# Designing a nanobody against a clostridial spore protein

Our target is a small acid-soluble spore protein of the alpha/beta type, from Clostridia.

Target sequence: MEQKKESRWQQVMEQFNEPDKWEKKTPEEQARERLKFEITEELGLLDKVEALGWKGLTARETGRIGGLMNQKKKEKRNGE

Starting nanobody, numbered sequentially along the chain: QVQLVESGGGLVQAGGSLRLSCAASGSIFIIYAMGWYRQAPGKERELVAAIVTSNGKTYYADSVKGRFTISRDNAKNTVYLQMNSLKPEDTAVYYCAAHSRYRALDYWGQGTQVTVSS

Co-folded model of the target and the binder:
């Protein structure tokens, strides 16, 4: 049985999150951060964020991420 | 710490060219990408062009593709922005930026004015 490999968005997220600051986040803040990077990958923006950070995105790109975050949070709540 | 020194801005007529330079010094090993952002009055700062230091990958705003070229001199830790076919809409303050491997630590130049007259 193969072990689960860490996804690319998880690897990039780790570059953005220092371990000591990550451990101080609430579980809800951690879940939001994971969702943000997962959506960023889905939109094809992960390489750009890795290179330039969040300030390198356009307002349209940032808005697309935020909109999908809200949609997926609603879907998660409904699926429970 | 990283320090950025910009040069090359100014006043130019539409259709003209300018070349911006930005030299990085200090703890340069932390720099992952460098580039330029611009901000016109009443508008938000936007990416113009950026280059990844390790592999040379470039990013451009759609409004400048085909007119602007970013390049890097690895030995001098300097990036250049060649701006051709300038338009009045390119008028803005241009800021050099360095993006570190620690995403909380971005570095910015003081900005240089580019003014394109018709």
């Amino acid at each position: 049985m193969e072990q689960k490999k860490e996804s690319r968005w998880q690897q990039v997220m780790e570059q953005f999150n220092e371990p000591d600051k990550w451990e101080k986040k609430t579980p809800e803040e951690q879940a939001r951060e994971r969702l943000k990077f997962e959506i960023t990958e889905e939109l094809g923006l992960l390489d750009k964020v890795e290179a330039l950070g969040w300030k390198g995105l356009t307002a349209r790109e940032t808005g697309r991420i935020g909109g999908l975050m809200n949609q997926k949070k609603k879907e998660k709540r409904n699926g429970e | 710490q990283v320090q950025l020194v910009e040069s090359g801005g100014g006043l130019v007529q539409a259709g003209g060219s300018l070349r911006l330079s930005c030299a990085a010094s200090g703890s340069i090993f932390i720099i992952y990408a460098m580039g330029w952002y611009r901000q016109a009055p009443g508008k938000e700062r936007e990416l113009v062009a950026a280059i990844v230091t390790s592999n040379g990958k470039t990013y451009y705003a759609d409004s400048v593709k085909g007119r602007f070229t970013i390049s890097r001199d690895n030995a001098k830790n300097t990036v250049y922005l060649q701006m051709n076919s300038l338009k009045p809409e390119d008028t803005a303050v241009y800021y050099c930026a360095a993006h570190s491997r620690y995403r909380a630590l971005d570095y910015w130049g003081q900005g240089t004015q580019v003014t394109v007259s018709s």

Every structure and binding outcome here is a computed prediction, with no measurement behind it.

## Design 1: D106P

Under D106P, predicted affinity for the target drops sharply. The binder's Asp106, in CDR3, has no steady contact to lose, yet with proline the complex can no longer be modelled reliably. Proline restricts the backbone, so it may distort the loop. The starting sequence remains our working design.

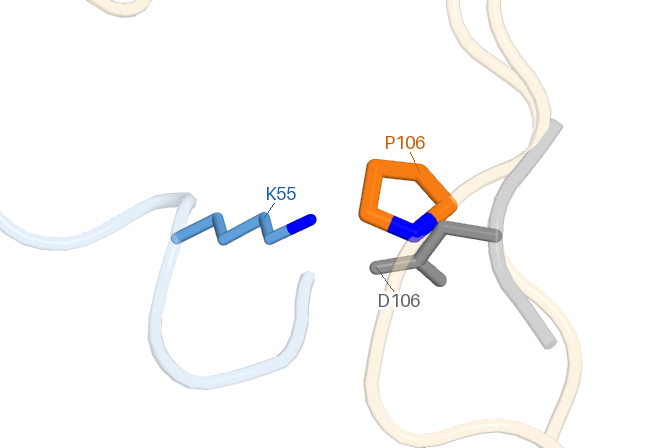
D106P laid onto the earlier pose near target Lys55, with the old side chain gray, the new one orange and the target blue. Throughout, dashed lines are the polar contacts of just the one model drawn; the text counts only contacts that most of the models share.

## Design 2: A33Y

With A33Y, the binder is expected to bind far less tightly. Its Ala33, in CDR1, only grazes the target's Ala51 and Leu52, and the tyrosine version finds no convincing placement. There is probably no room for a ring, so we keep alanine.

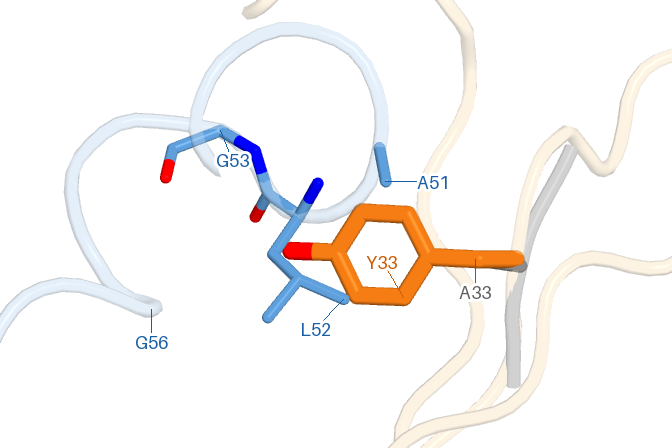
A33Y laid onto the earlier pose, with target Ala51, Leu52, Gly53 and Gly56.

## Design 3: Y32K and A50I

Together, Y32K and A50I are a large predicted loss for binding. The binder's Tyr32, in CDR1, rests against target Glu50 and Ala51, while its Ala50, in CDR2, meets target Leu52. After both changes, the pose is uncertain. Losing the ring or crowding the leucine could be responsible, and we keep neither change.

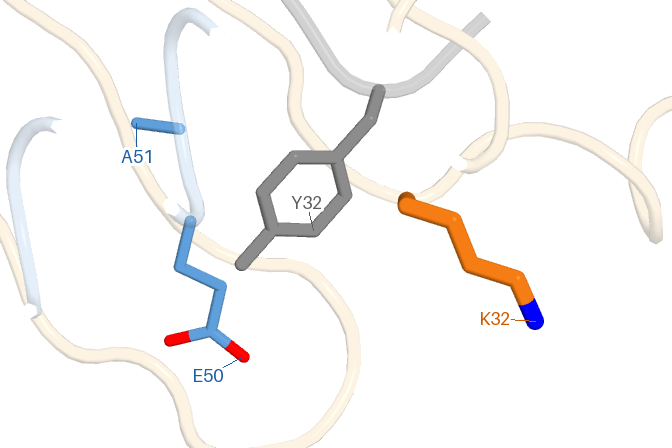
Y32K beside target Glu50 and Ala51.

## Design 4: H99M

If H99M is applied to the binder, predicted binding falls steeply. His99, in CDR3, lies against the target's Leu52. Methionine seems a natural partner for leucine, but it gives no dependable pose, perhaps because a long, flexible chain fits this space poorly. Histidine stays.

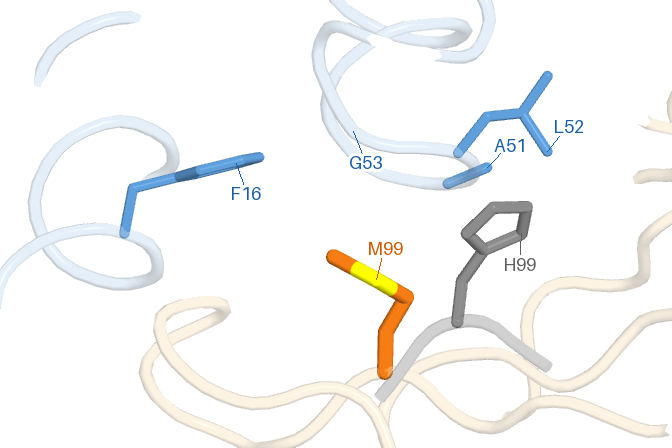
H99M with target Phe16, Ala51, Leu52 and Gly53.

## Design 5: T58I

Under T58I, computed affinity goes up. Neither threonine nor isoleucine makes steady contact with the target from this CDR2 position, so the contacts don't explain the gain. We take T58I into the working design.

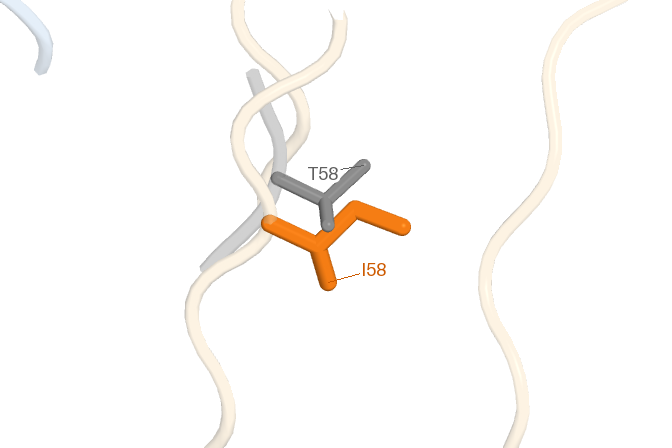
T58I, with no target residue close enough to draw.

## Design 6: H99V

With H99V, the binder is expected to bind more tightly. Valine keeps histidine's contact with target Leu52, and its compact, branched shape plausibly fits better than either histidine or methionine.

Notice that other contacts shift too. The binder's Tyr32 leaves target Glu50 and Ala51 and hydrogen-bonds to Gln15. Its framework Tyr37 gains contact with target Leu52 as its Tyr59 loses it, and its Glu44 reaches target Thr58. We carry H99V forward.

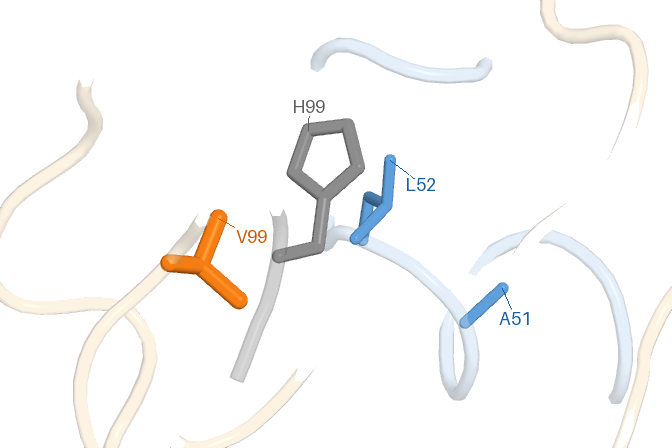
H99V beside target Ala51 and Leu52.

## Design 7: S100T

S100T is predicted to be roughly binding-neutral. Serine at this CDR3 position has no lasting contact with the target, and threonine's extra methyl group finds none either. The working design keeps serine.

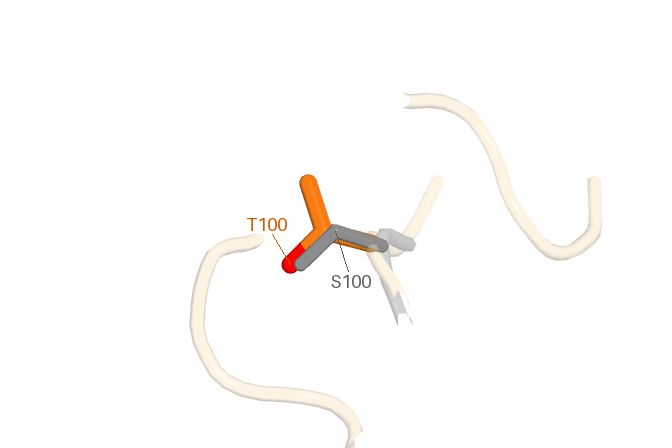
S100T, with no target residue within drawing range.

## Design 8: Y32F and Y102K

If Y32F and Y102K are applied together, modelled binding goes down sharply. Phenylalanine lacks the hydroxyl that the binder's Tyr32 probably uses to bond with target Gln15. Lysine replaces the CDR3 ring that lies along target Phe16, Asn17, Glu18 and Pro19. No reliable pose remains, and we can't divide the blame. Both tyrosines stay.

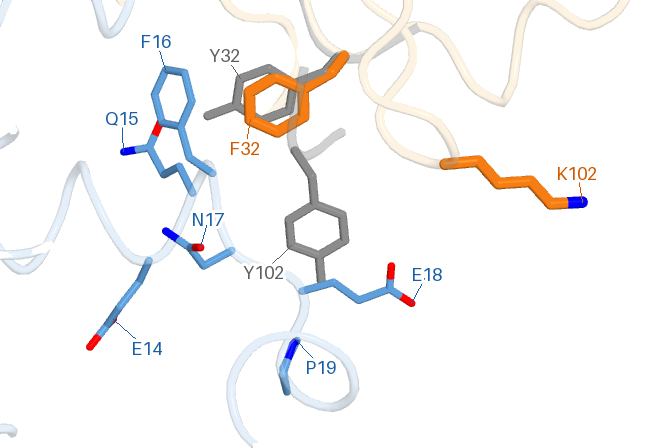
Y102K and Y32F laid onto the earlier pose, with target Glu14 through Pro19.

## Design 9: V52T and R103Y

Under V52T and R103Y, predicted affinity rises. The binder's position 52, in CDR2, has no steady target contact before or after. In CDR3, Arg103 touches target Phe16 and hydrogen-bonds to Gln15 and to the backbones of Gln15 and Glu50.

Tyrosine gives up the bonds to Gln15, keeps one to the Glu50 backbone, and nestles among target Gln15, Phe16, Glu50, Leu52 and Gly53. That broader fit is an appealing explanation, but neither change is tested alone. Both enter the working design.

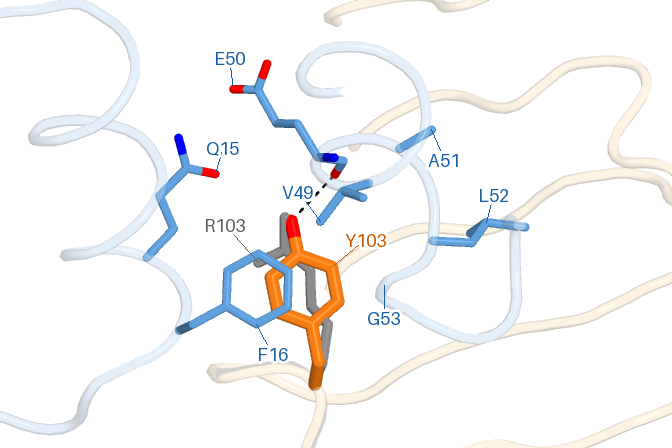
R103Y among target Gln15, Phe16, Glu50, Leu52 and Gly53.

## Design 10: Y103N

With Y103N, the binder is expected to bind much less tightly, and its placement becomes uncertain. Asparagine can form hydrogen bonds, but it is probably too short to bridge target Phe16 and Glu50, as both tyrosine and arginine do. We keep Tyr103.

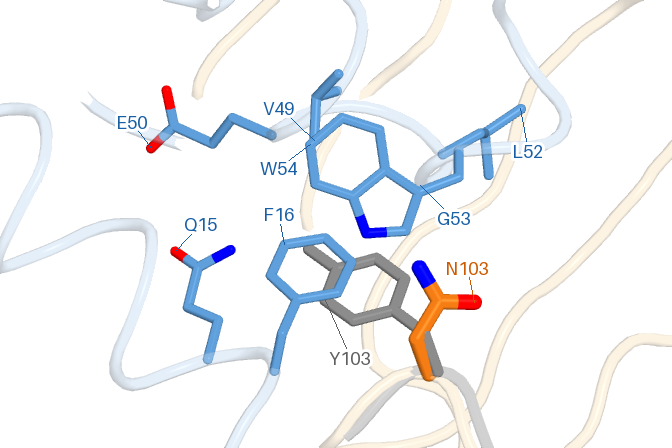
Y103N with target Gln15, Phe16, Glu50, Leu52 and Trp54.

## Design 11: Y102R

Y102R is a heavy loss for predicted binding. Target Glu18 might look like a partner for arginine, yet no trustworthy complex emerges. The binder's Tyr102 covers the target from Phe16 to Pro19, and a flat ring seems to suit that stretch better than a positive charge. Tyrosine remains.

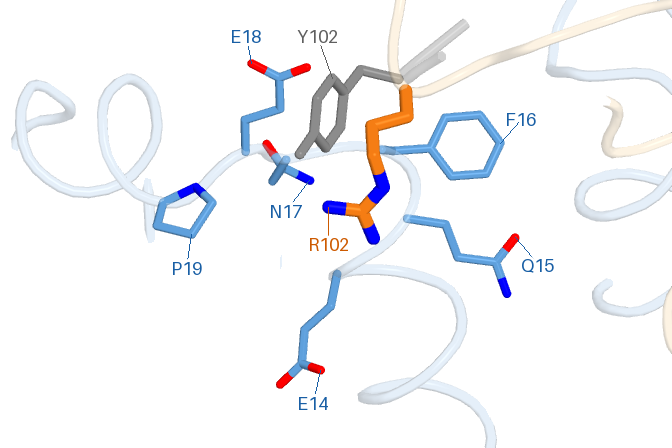
Y102R beside target Glu14 through Pro19.

## Design 12: Y59R and Y103P

If Y59R and Y103P are applied, computed binding falls a long way, with no settled pose. The binder's Tyr59, in CDR2, now leans on target Asp47, Lys48 and Ala51, so arginine would meet both kinds of charge. Proline at 103 removes the ring between target Phe16 and Leu52 and may bend CDR3. Either could be the cause, and we drop both.

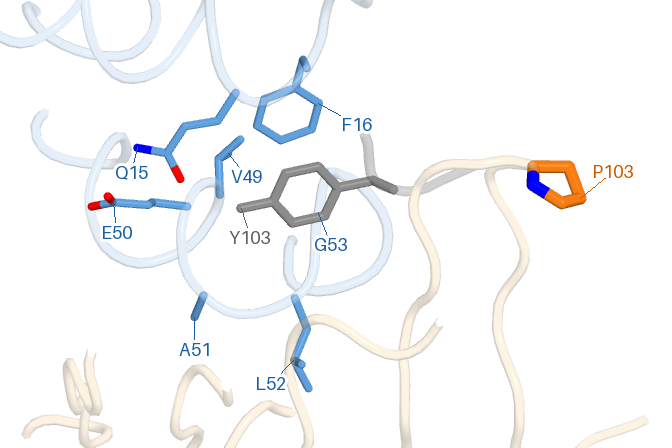
Y103P laid onto the earlier pose, with target Gln15, Phe16 and Val49 through Gly53.

## Design 13: Y102T

Under Y102T, modelled affinity goes down steeply, and the binder has no clear placement. Threonine offers a hydroxyl but can hardly span target Phe16 through Pro19. Alongside the arginine result, this suggests that the aromatic surface is what matters. Tyr102 stays.

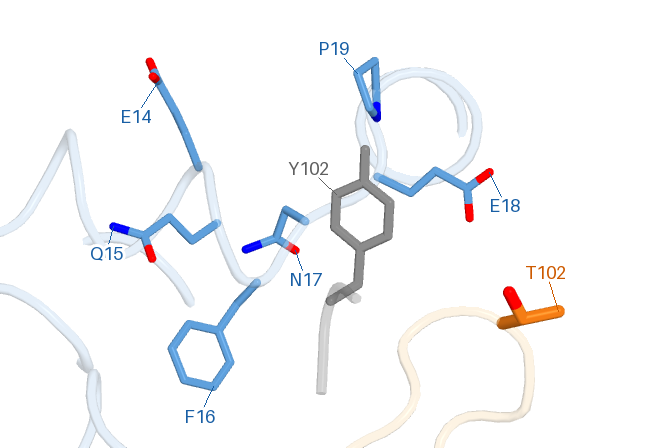
Y102T laid onto the earlier pose, with target Glu14 through Pro19.

## Design 14: G35V

With G35V, the binder is expected to bind far more weakly. Its Gly35, in CDR1, just brushes target Leu52, and valine leaves the pose unresolved. Having no side chain here may be what gives the leucine room, so we keep glycine.

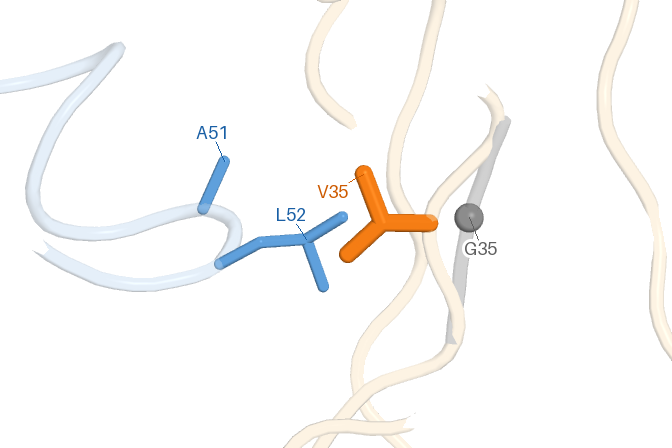
G35V laid onto the earlier pose, with target Ala51 and Leu52.

## Design 15: A33D

A33D is a large predicted loss for binding, again without a reliable pose. It puts a charge where the binder's alanine lightly meets the nonpolar Ala51 and Leu52 of the target. Since tyrosine also fares badly, this spot appears to need something small and nonpolar. Alanine stays.

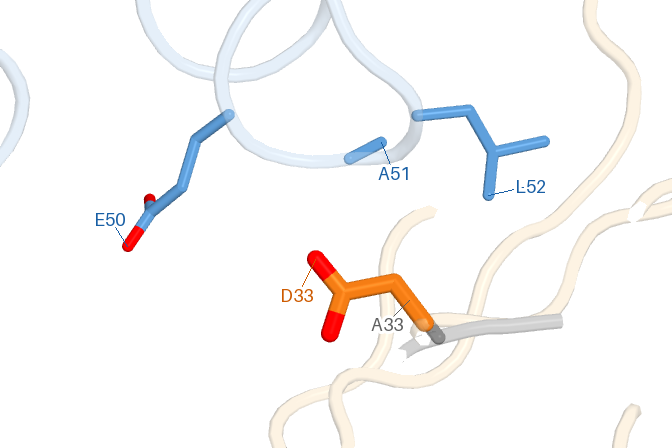
A33D laid onto the earlier pose, with target Glu50, Ala51 and Leu52.

## Design 16: I31L

If I31L is applied, predicted binding drops sharply and the pose becomes doubtful. The binder's Ile31, in CDR1, has no steady target contact, so the contacts offer no explanation. Moving the side chain's branch might alter the loop, but that is a guess. We keep isoleucine.

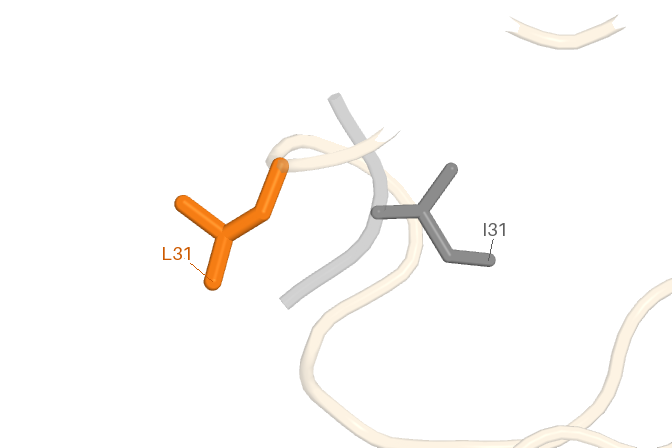
I31L laid onto the earlier pose, with no target residue near enough to show.

## Design 17: V99L

Under V99L, computed affinity goes down by a wide margin. The binder's Val99 sits against target Leu52, and one extra carbon leaves no credible pose. Leucine, like methionine, may crowd a space that accepts flat histidine and favors short valine. Val99 stays.

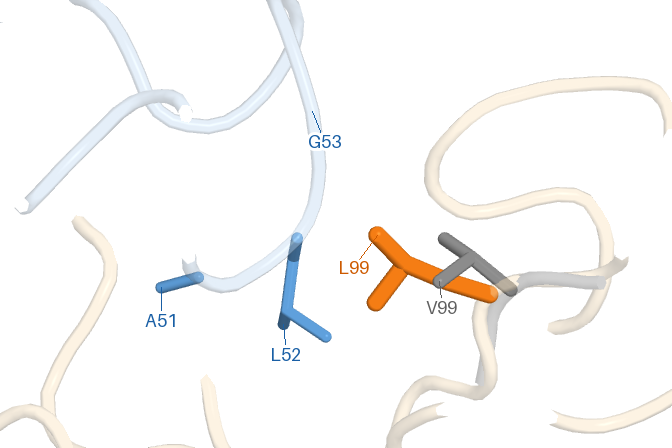
V99L laid onto the earlier pose, with target Ala51, Leu52 and Gly53.

## The final design and what the target wants

The best overall is design 9, carrying V52T, T58I, H99V and R103Y. It is predicted to bind far better than the starting nanobody, though its modelled interface is only moderately certain.

Final sequence: QVQLVESGGGLVQAGGSLRLSCAASGSIFIIYAMGWYRQAPGKERELVAAITTSNGKIYYADSVKGRFTISRDNAKNTVYLQMNSLKPEDTAVYYCAAVSRYYALDYWGQGTQVTVSS

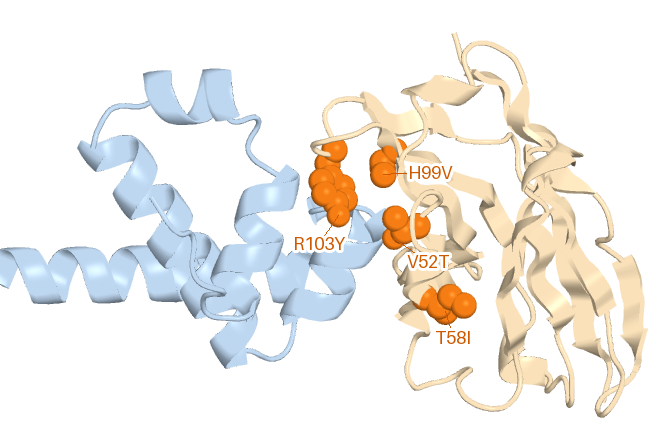
The whole final complex, with the target pale blue, the binder pale orange and the changed side chains as orange spheres.

The predictions favor a snug, largely nonpolar seat for the target's helical Leu52, formed by the binder's Tyr37, Leu47, Ala50, Val99 and Tyr103. They favor a short, branched side chain at 99, with Ala33 and Gly35 staying small beside it.

They also favor aromatic rings in CDR3: Tyr102 along target Phe16 through Pro19, and Tyr103 bridging Phe16 and Leu52 while bonding to the Glu50 backbone.

Around this core, the binder's Tyr32 bonds to target Gln15, its Tyr59 meets Asp47, Lys48 and Ala51, and its Glu44 bonds to the Ala59 backbone. Its Lys57 forms a salt bridge with target Glu50, despite the like charge of nearby Arg8, and its Asp106 forms one with Lys55. The individual worth of these contacts is untested.

What the predictions disfavor is bulk or charge at binder position 33, valine at 35, longer aliphatic chains at 99, trading either CDR3 ring at 102 or 103 for a short polar residue, arginine at 102, and proline at 106. Even away from the contacts they prefer particular side chains, with isoleucine favored at both 31 and 58.